Designing a nanobody against Bombilactobacillus shikimate kinase

The target is shikimate kinase from Bombilactobacillus, an enzyme of the pathway that leads to aromatic amino acids. The site lies mostly near its C-terminus, across a strand, a helix and the adjoining loops.

Target sequence: MMDIVLTGFMGSGKTTIGPLLAQELRLPFFDLDVQIVQLTGCSIVELFEDGENYFRQKEQEVLQKVIKQPGVLALGGGTPTRPSNRELLRHSGAQIILLEAQIQTIWQRLQQTQVQRPLVQTKDQLVALKKQRQKNYQQVANLCVQTDNYTPQQVVKQIAEQVLILRGSENYRN

Starting nanobody: QVQLVESGGGLVQVGGSLRLSCVVSGSDFSSYNVGWYRQAPGKRREMVADIWKSGIIAYAGSVKGRFTISRDNAKKTSYLQMNNVKPEDTGVYYCRLSGDRDYWGQGTQVTVSS

Computed backbone of the complex, before any changes:
Amino acid sequence: MMDIVLTGFMGSGKTTIGPLLAQELRLPFFDLDVQIVQLTGCSIVELFEDGENYFRQKEQEVLQKVIKQPGVLALGGGTPTRPSNRELLRHSGAQIILLEAQIQTIWQRLQQTQVQRPLVQTKDQLVALKKQRQKNYQQVANLCVQTDNYTPQQVVKQIAEQVLILRGSENYRN
Amino acid sequence: QVQLVESGGGLVQVGGSLRLSCVVSGSDFSSYNVGWYRQAPGKRREMVADIWKSGIIAYAGSVKGRFTISRDNAKKTSYLQMNNVKPEDTGVYYCRLSGDRDYWGQGTQVTVSS
């Protein structure tokens, strides 16, 4: 079963933090979007051409398989919007960590990447989408980490410390 | 000798508010991470909130949006503001300093009445 699941809005740092955290904990890393592409043979953009509902259905099917693996899994920004995915995540036994950043931080990160986003082209759209999804993230998260103004290494170190405490330091030393 | 003294616990009604304090002596407080943990009867001690020396904050999902952790390095004090409390918030709340060593307070009881 998956050890750690990273969730959060786009630009929150899931794909930067995830591999570093997996390396720190000596666990394999999985990116859900990468897994969807590999298992379906289609790009995320191609799957969205048949509609978001179709994409979310494929996402759920892939999540069901991947969540059974040990490791660190980074979700897509919209993965928790579907109730069935929230239930799957809640019953997985994984430590679900919400990476949070303020909207201004996310906007600046997205502008620096110059990557087109299908659902967000303006800052107002970004604000609206984040507000729409915030409850979904909070419903699944065991731990919510504020990432603004910190390096990925600082964030990874705090998360790794908390995870090791939760795994029982008594058993760790044996 | 490092000492952590929690205060501010007590009886609070559902939906109410309470502010916990942890005063630290005998350490360079600013070089430590500060956390609040809680333990209900018959349950394991669980993390509630953590604020690192760098300022990074983490919350348990069950308290996010209701509880706020802060620290005042000049006063060597951490605060946990508990708003909109629920029966499941009942328990003993412990302050923790962590860094090169871990220190725990003795705890303060919070009881949420319906």

All structures and binding effects here are computed, not measured. Residues are numbered sequentially along each chain, not by an antibody scheme. Each variant is built on and compared with the baseline, the best design so far.

Variant 1. Problem: The starting nanobody has no reliable docking position, so Trp52 and Ile56, in its CDR2 loop, have no defined partners. If W52R and I56L were made, would binding suffer? Solution: No, predicted binding improves greatly, and this becomes the baseline. Arg52 rests on target Gln158 and forms a salt bridge with Glu161. Leu56 nestles among target Tyr150, Gln154, Val155 and Gln158, its backbone hydrogen-bonding to Tyr150. Charge pairing and shape may both contribute.

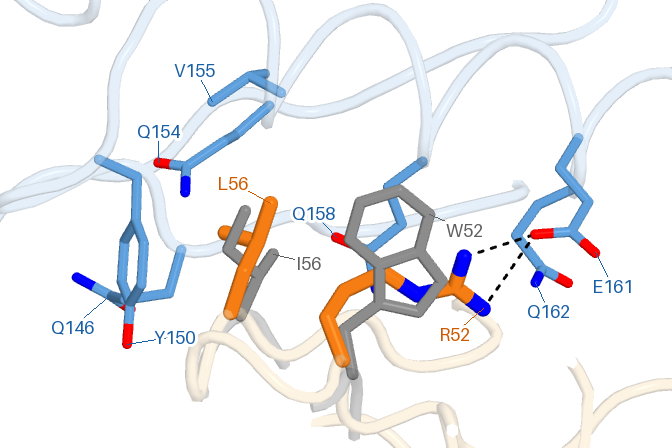
W52R and I56L near target Tyr150, Gln158 and Glu161, with old side chains gray, new ones orange and target residues blue. The close-ups each come from a single predicted structure, whose polar contacts are dashed; a bond that most other predictions lack is treated as absent in the text.

Variant 2. Problem: Binder Ser54 touches target Tyr150, and binder Tyr59 shares a backbone hydrogen bond with target Cys144. Do S54T and Y59F make a weaker or stronger partner? Solution: Weaker, by prediction. Phe59 keeps the bond, while Thr54 shifts to target Gln154. Either that shift or the missing tyrosine hydroxyl could be responsible.

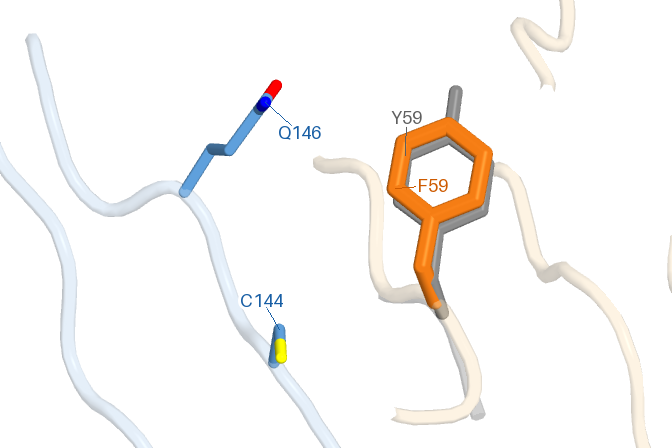
Y59F beside target Cys144 and Gln146.

Variant 3. Problem: Binder Arg52 pairs with target Glu161, while binder Lys53 has no steady partner. Which way do R52S and K53Y shift affinity? Solution: Sharply downward, in the prediction. No convincing complex forms, plausibly because serine cannot replace the salt bridge, though Tyr53 may contribute.

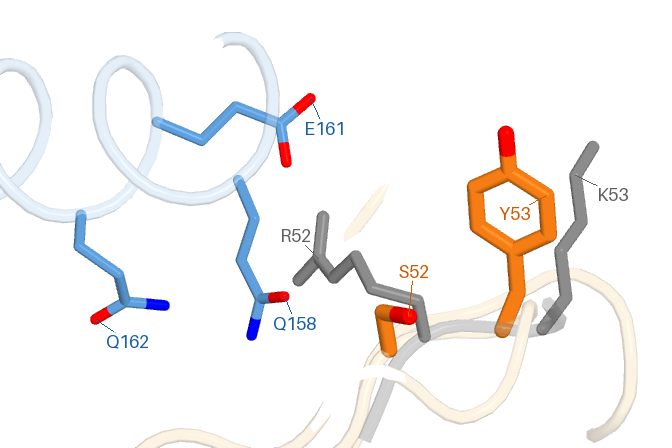
R52S and K53Y near target Gln158 and Glu161.

Variant 4. Problem: Binder Asp50 hydrogen-bonds to target Gln158 and Gln162. How does D50E rate as a modification? Solution: Very harmful to predicted binding. The nanobody no longer docks reliably. The charge is unchanged, so the extra length probably fits poorly, perhaps bringing the acid too near target Glu161.

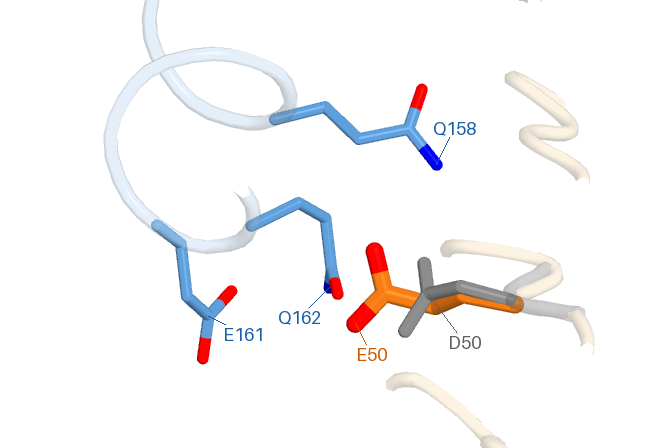
D50E laid onto the baseline pose, near target Gln158, Glu161 and Gln162.

Variant 5. Problem: Binder Ala58 touches target Val145 and Gln158, and Arg96, in the binder's CDR3 loop, forms a salt bridge with target Glu161. Do A58S and R96H make the nanobody stickier? Solution: No, it is predicted to be far less sticky. Its placement becomes uncertain, which could reflect added polarity at 58, lost charge at 96, or both.

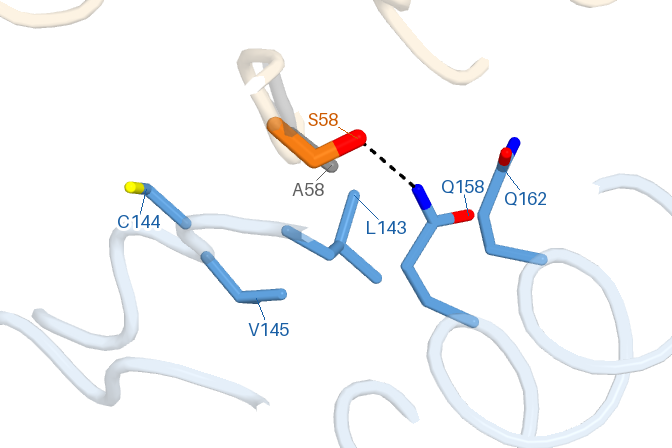
A58S near target Leu143, Val145 and Gln158.

Variant 6. Problem: Binder Arg96 pairs with target Glu161, while binder Asp102 makes no lasting contact. Do R96L and D102G favor or disfavor binding? Solution: They favor predicted binding, and both join the baseline. Leu96 lies against target Ile165, and Gly102 shares a backbone hydrogen bond with target Asn171. Binder Tyr37 and Ser98 gain hydrogen bonds, though Ile57 loses one. Together, the new contacts seem to outweigh the lost salt bridge.

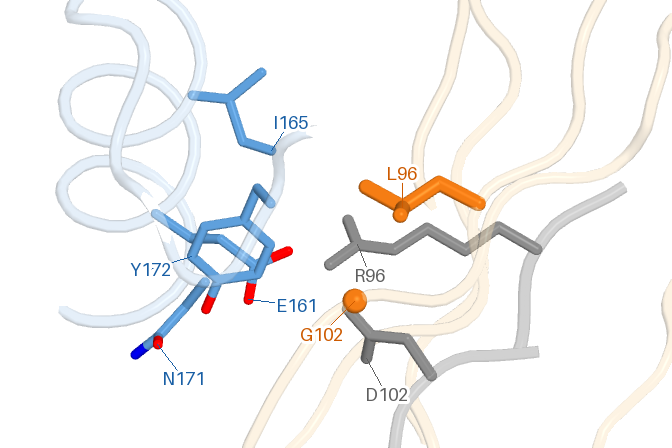
R96L and D102G near target Glu161, Ile165 and Asn171.

Variant 7. Problem: Binder Gly102 now bonds to the backbone of target Asn171. If G102S were made, would binding suffer? Solution: Yes, modelled binding weakens. Ser102 finds no steady partner, and binder Ser98 loses its hold on target Glu161 and Tyr172. Glycine may permit a loop shape that side chains hinder.

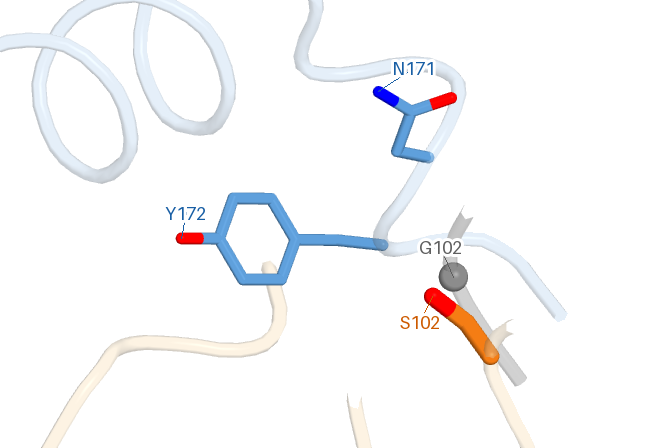
G102S beside target Asn171 and Tyr172.

Variant 8. Problem: Binder Ala58 now touches target Leu143, and binder Gly102 holds target Asn171. Do A58S and G102Y make a weaker or stronger partner? Solution: Much weaker, the prediction suggests. Ser58 touches target Val145 and hydrogen-bonds to Gln158, while Tyr102 reaches target Glu161 and Ile165. However, the Asn171 bond and contacts with target Tyr172 disappear, so the gains may not repay a looser grip on the target's tail.

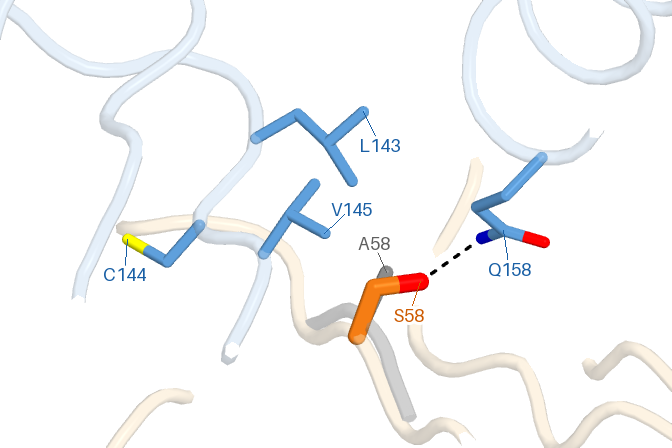
A58S beside target Leu143, Val145 and Gln158.

Variant 9. Problem: Binder Asp50 hydrogen-bonds to target Gln158 near the like-charged Glu161, while binder Ile57 only grazes the target. Which way do D50S and I57L move affinity? Solution: Neither way; predicted affinity is about unchanged, and the baseline stays. Ser50 keeps the hydrogen bond, and Leu57 bonds backbone to backbone with target Gln146. Position 50 apparently can do without a charge.

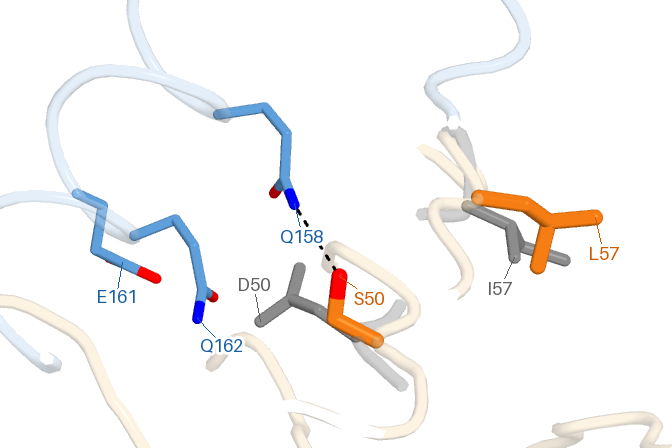
D50S and I57L with target Gln158, Glu161 and Gln162.

Variant 10. Problem: Binder Arg52 pairs with target Glu161, and binder Leu56 sits against target Tyr150 and the helix. How do R52Y and L56V rate? Solution: Very harmful, as computed. No dependable binding arrangement emerges. Losing the positive charge and shortening the leucine are both plausible causes.

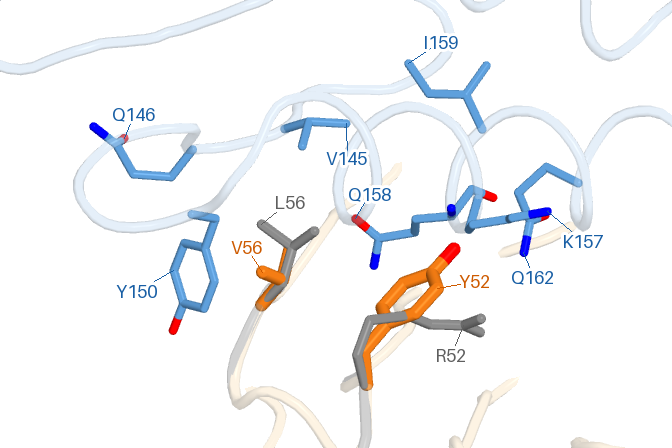
R52Y and L56V laid onto the baseline pose, near target Tyr150 and Gln158.

Variant 11. Problem: Binder Leu56 contacts target Tyr150, Gln154, Val155 and Gln158, while binder Ile57 merely brushes the surface. Do L56I and I57L make the nanobody stickier? Solution: No, much less sticky, by prediction. Ile56 lacks the Val155 contact and the backbone hydrogen bond to Tyr150. Since I57L is tolerated in variant 9, suspicion falls on Ile56 branching close to the backbone, although neither substitution is tested alone.

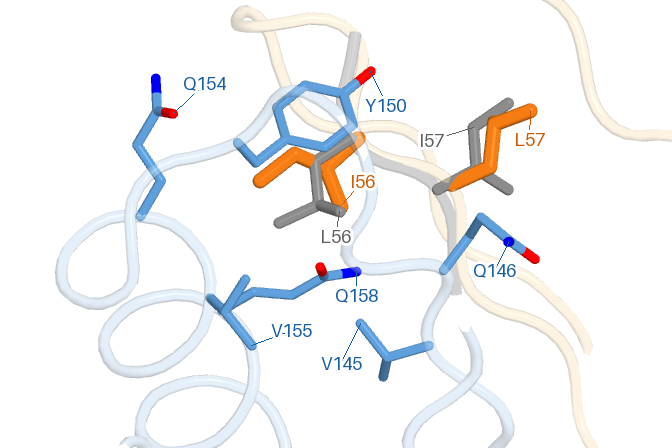
L56I and I57L near target Tyr150, Gln154 and Val155.

Variant 12. Problem: Binder Arg52 touches target Gln158 and pairs with Glu161. Does R52F favor or disfavor binding? Solution: It strongly disfavors predicted binding. The nanobody has no settled position. With serine and tyrosine also faring badly in paired substitutions, this single change suggests that arginine's reach and charge matter more than bulk.

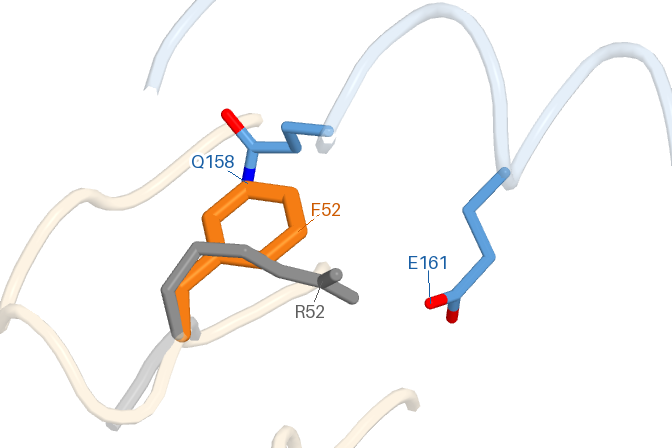
R52F laid onto the baseline pose, beside target Gln158 and Glu161.

Variant 13. Problem: Binder Ala58 and Gly102 contact target Leu143 and Asn171, respectively. If A58Y and G102V were made, would binding suffer? Solution: Yes, it is expected to suffer badly. No reliable complex appears, possibly because one or both positions cannot accommodate a larger residue without disturbing the fit.

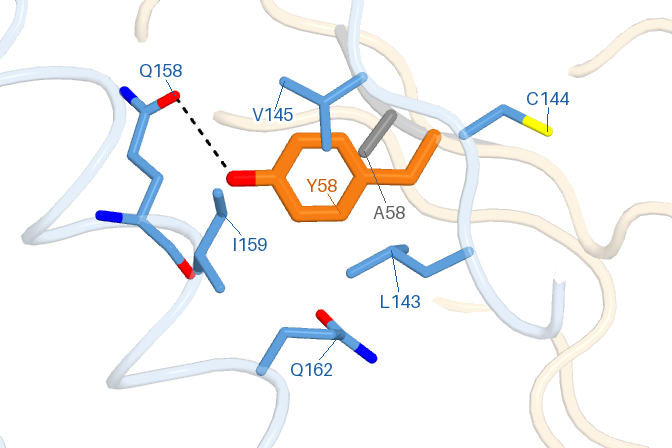
A58Y near target Leu143, Val145 and Ile159.

Variant 14. Problem: Binder Asp50 hydrogen-bonds to target Gln158, and binder Ile57 skims the target's strand. Do D50Y and I57F make a weaker or stronger partner? Solution: Far weaker, as modelled. Tyr50 spreads along the target helix and hydrogen-bonds to Glu161, while Phe57 meets target Gln146. But binder Leu56 loses target Gln154 and Val155, suggesting that the added bulk displaces better packing.

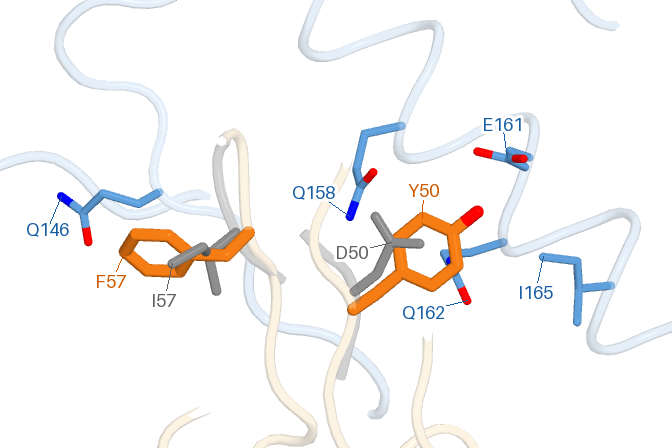
D50Y and I57F near target Gln146, Gln158 and Glu161.

Variant 15. Problem: The backbone of binder Gly55 hydrogen-bonds to target Tyr150. Which way does G55P shift affinity? Solution: Downward; predicted affinity drops. Pro55 loses the bond and only brushes Tyr150, probably because its rigid ring restricts the turn.

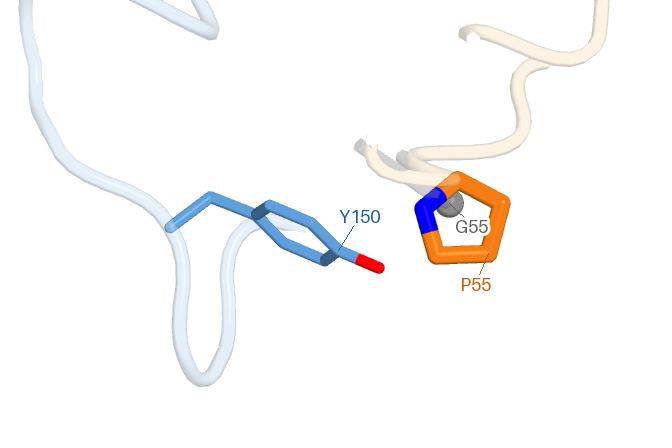
G55P beside target Tyr150.

Variant 16. Problem: Binder Leu96 leans on target Ile165. How does L96D rate as a modification? Solution: Very harmful to computed binding. Asp96 makes no stable contact, and binder Tyr37 and Ser98 lose hydrogen bonds. An acid likely suits neither the hydrophobic Ile165 nor the nearby target Glu161.

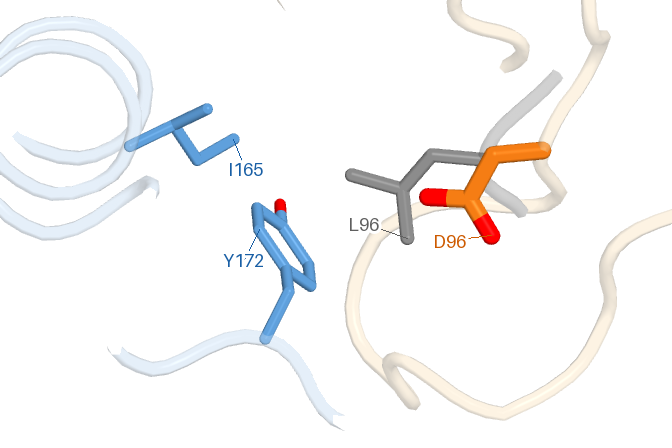
L96D near target Ile165 and Tyr172.

Variant 17. Problem: Binder Ser98 hydrogen-bonds to target Glu161 and touches Tyr172. Does S98I make the nanobody stickier? Solution: Yes, it is predicted to be stickier, and this becomes the baseline. Ile98 gives up the hydrogen bond but lies against both target Ile165 and Tyr172, and binder Asp50 no longer sits close to target Glu161. Hydrophobic packing and reduced repulsion probably explain the gain.

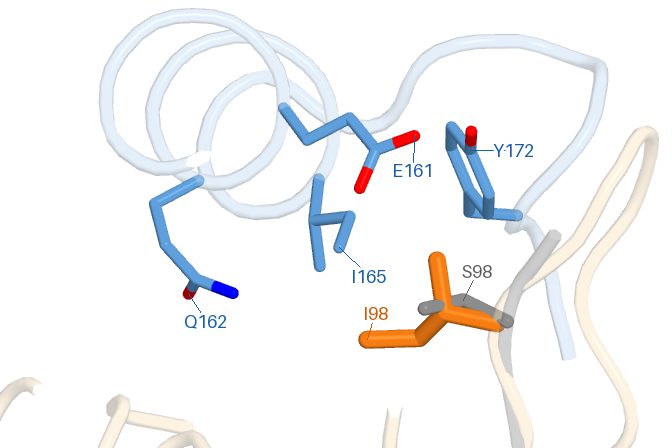
S98I near target Glu161, Ile165 and Tyr172.

The best design is variant 17, carrying W52R, I56L, R96L, S98I and D102G. It has a confidently modelled interface and is predicted to bind far better than the start.

Final sequence: QVQLVESGGGLVQVGGSLRLSCVVSGSDFSSYNVGWYRQAPGKRREMVADIRKSGLIAYAGSVKGRFTISRDNAKKTSYLQMNNVKPEDTGVYYCLLIGDRGYWGQGTQVTVSS

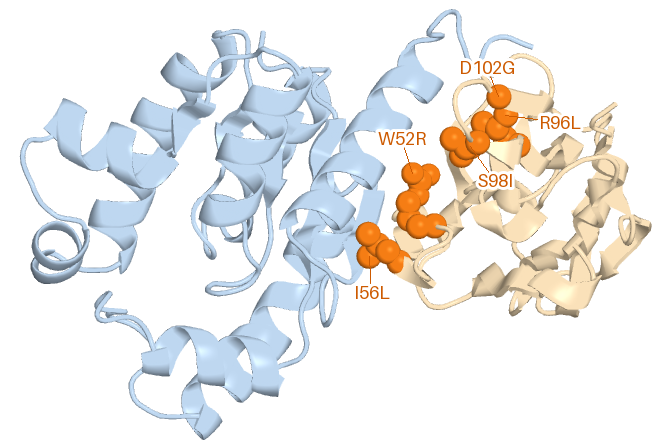
The final complex, with the target pale blue, the binder pale orange and side chains that differ from the start as orange spheres.

What does this target want from a binder? In CDR2, the predictions favor arginine at 52 to reach target Glu161, leucine at 56 against target Tyr150 and the helix, and a short polar residue at 50 to hydrogen-bond with target Gln158. In CDR3, they favor hydrophobic side chains at 96 and 98, covering target Ile165 and Tyr172. Glycine is preferred at binder positions 55 and 102, where the backbone makes the contact. Alanine looks safest at 58, though it is only ever changed alongside another residue.

Unchanged residues complete the modelled interface. Binder Tyr59 and Gly61 bond to the target's backbone, Tyr37 and Met47 meet its helix, Trp104 holds its tail, and Lys64 pairs with target Glu100. The predictions argue against removing the charge at binder position 52, lengthening 50, stiffening 55, placing an acid at 96 or enlarging 102, even when a bigger side chain brings new contacts.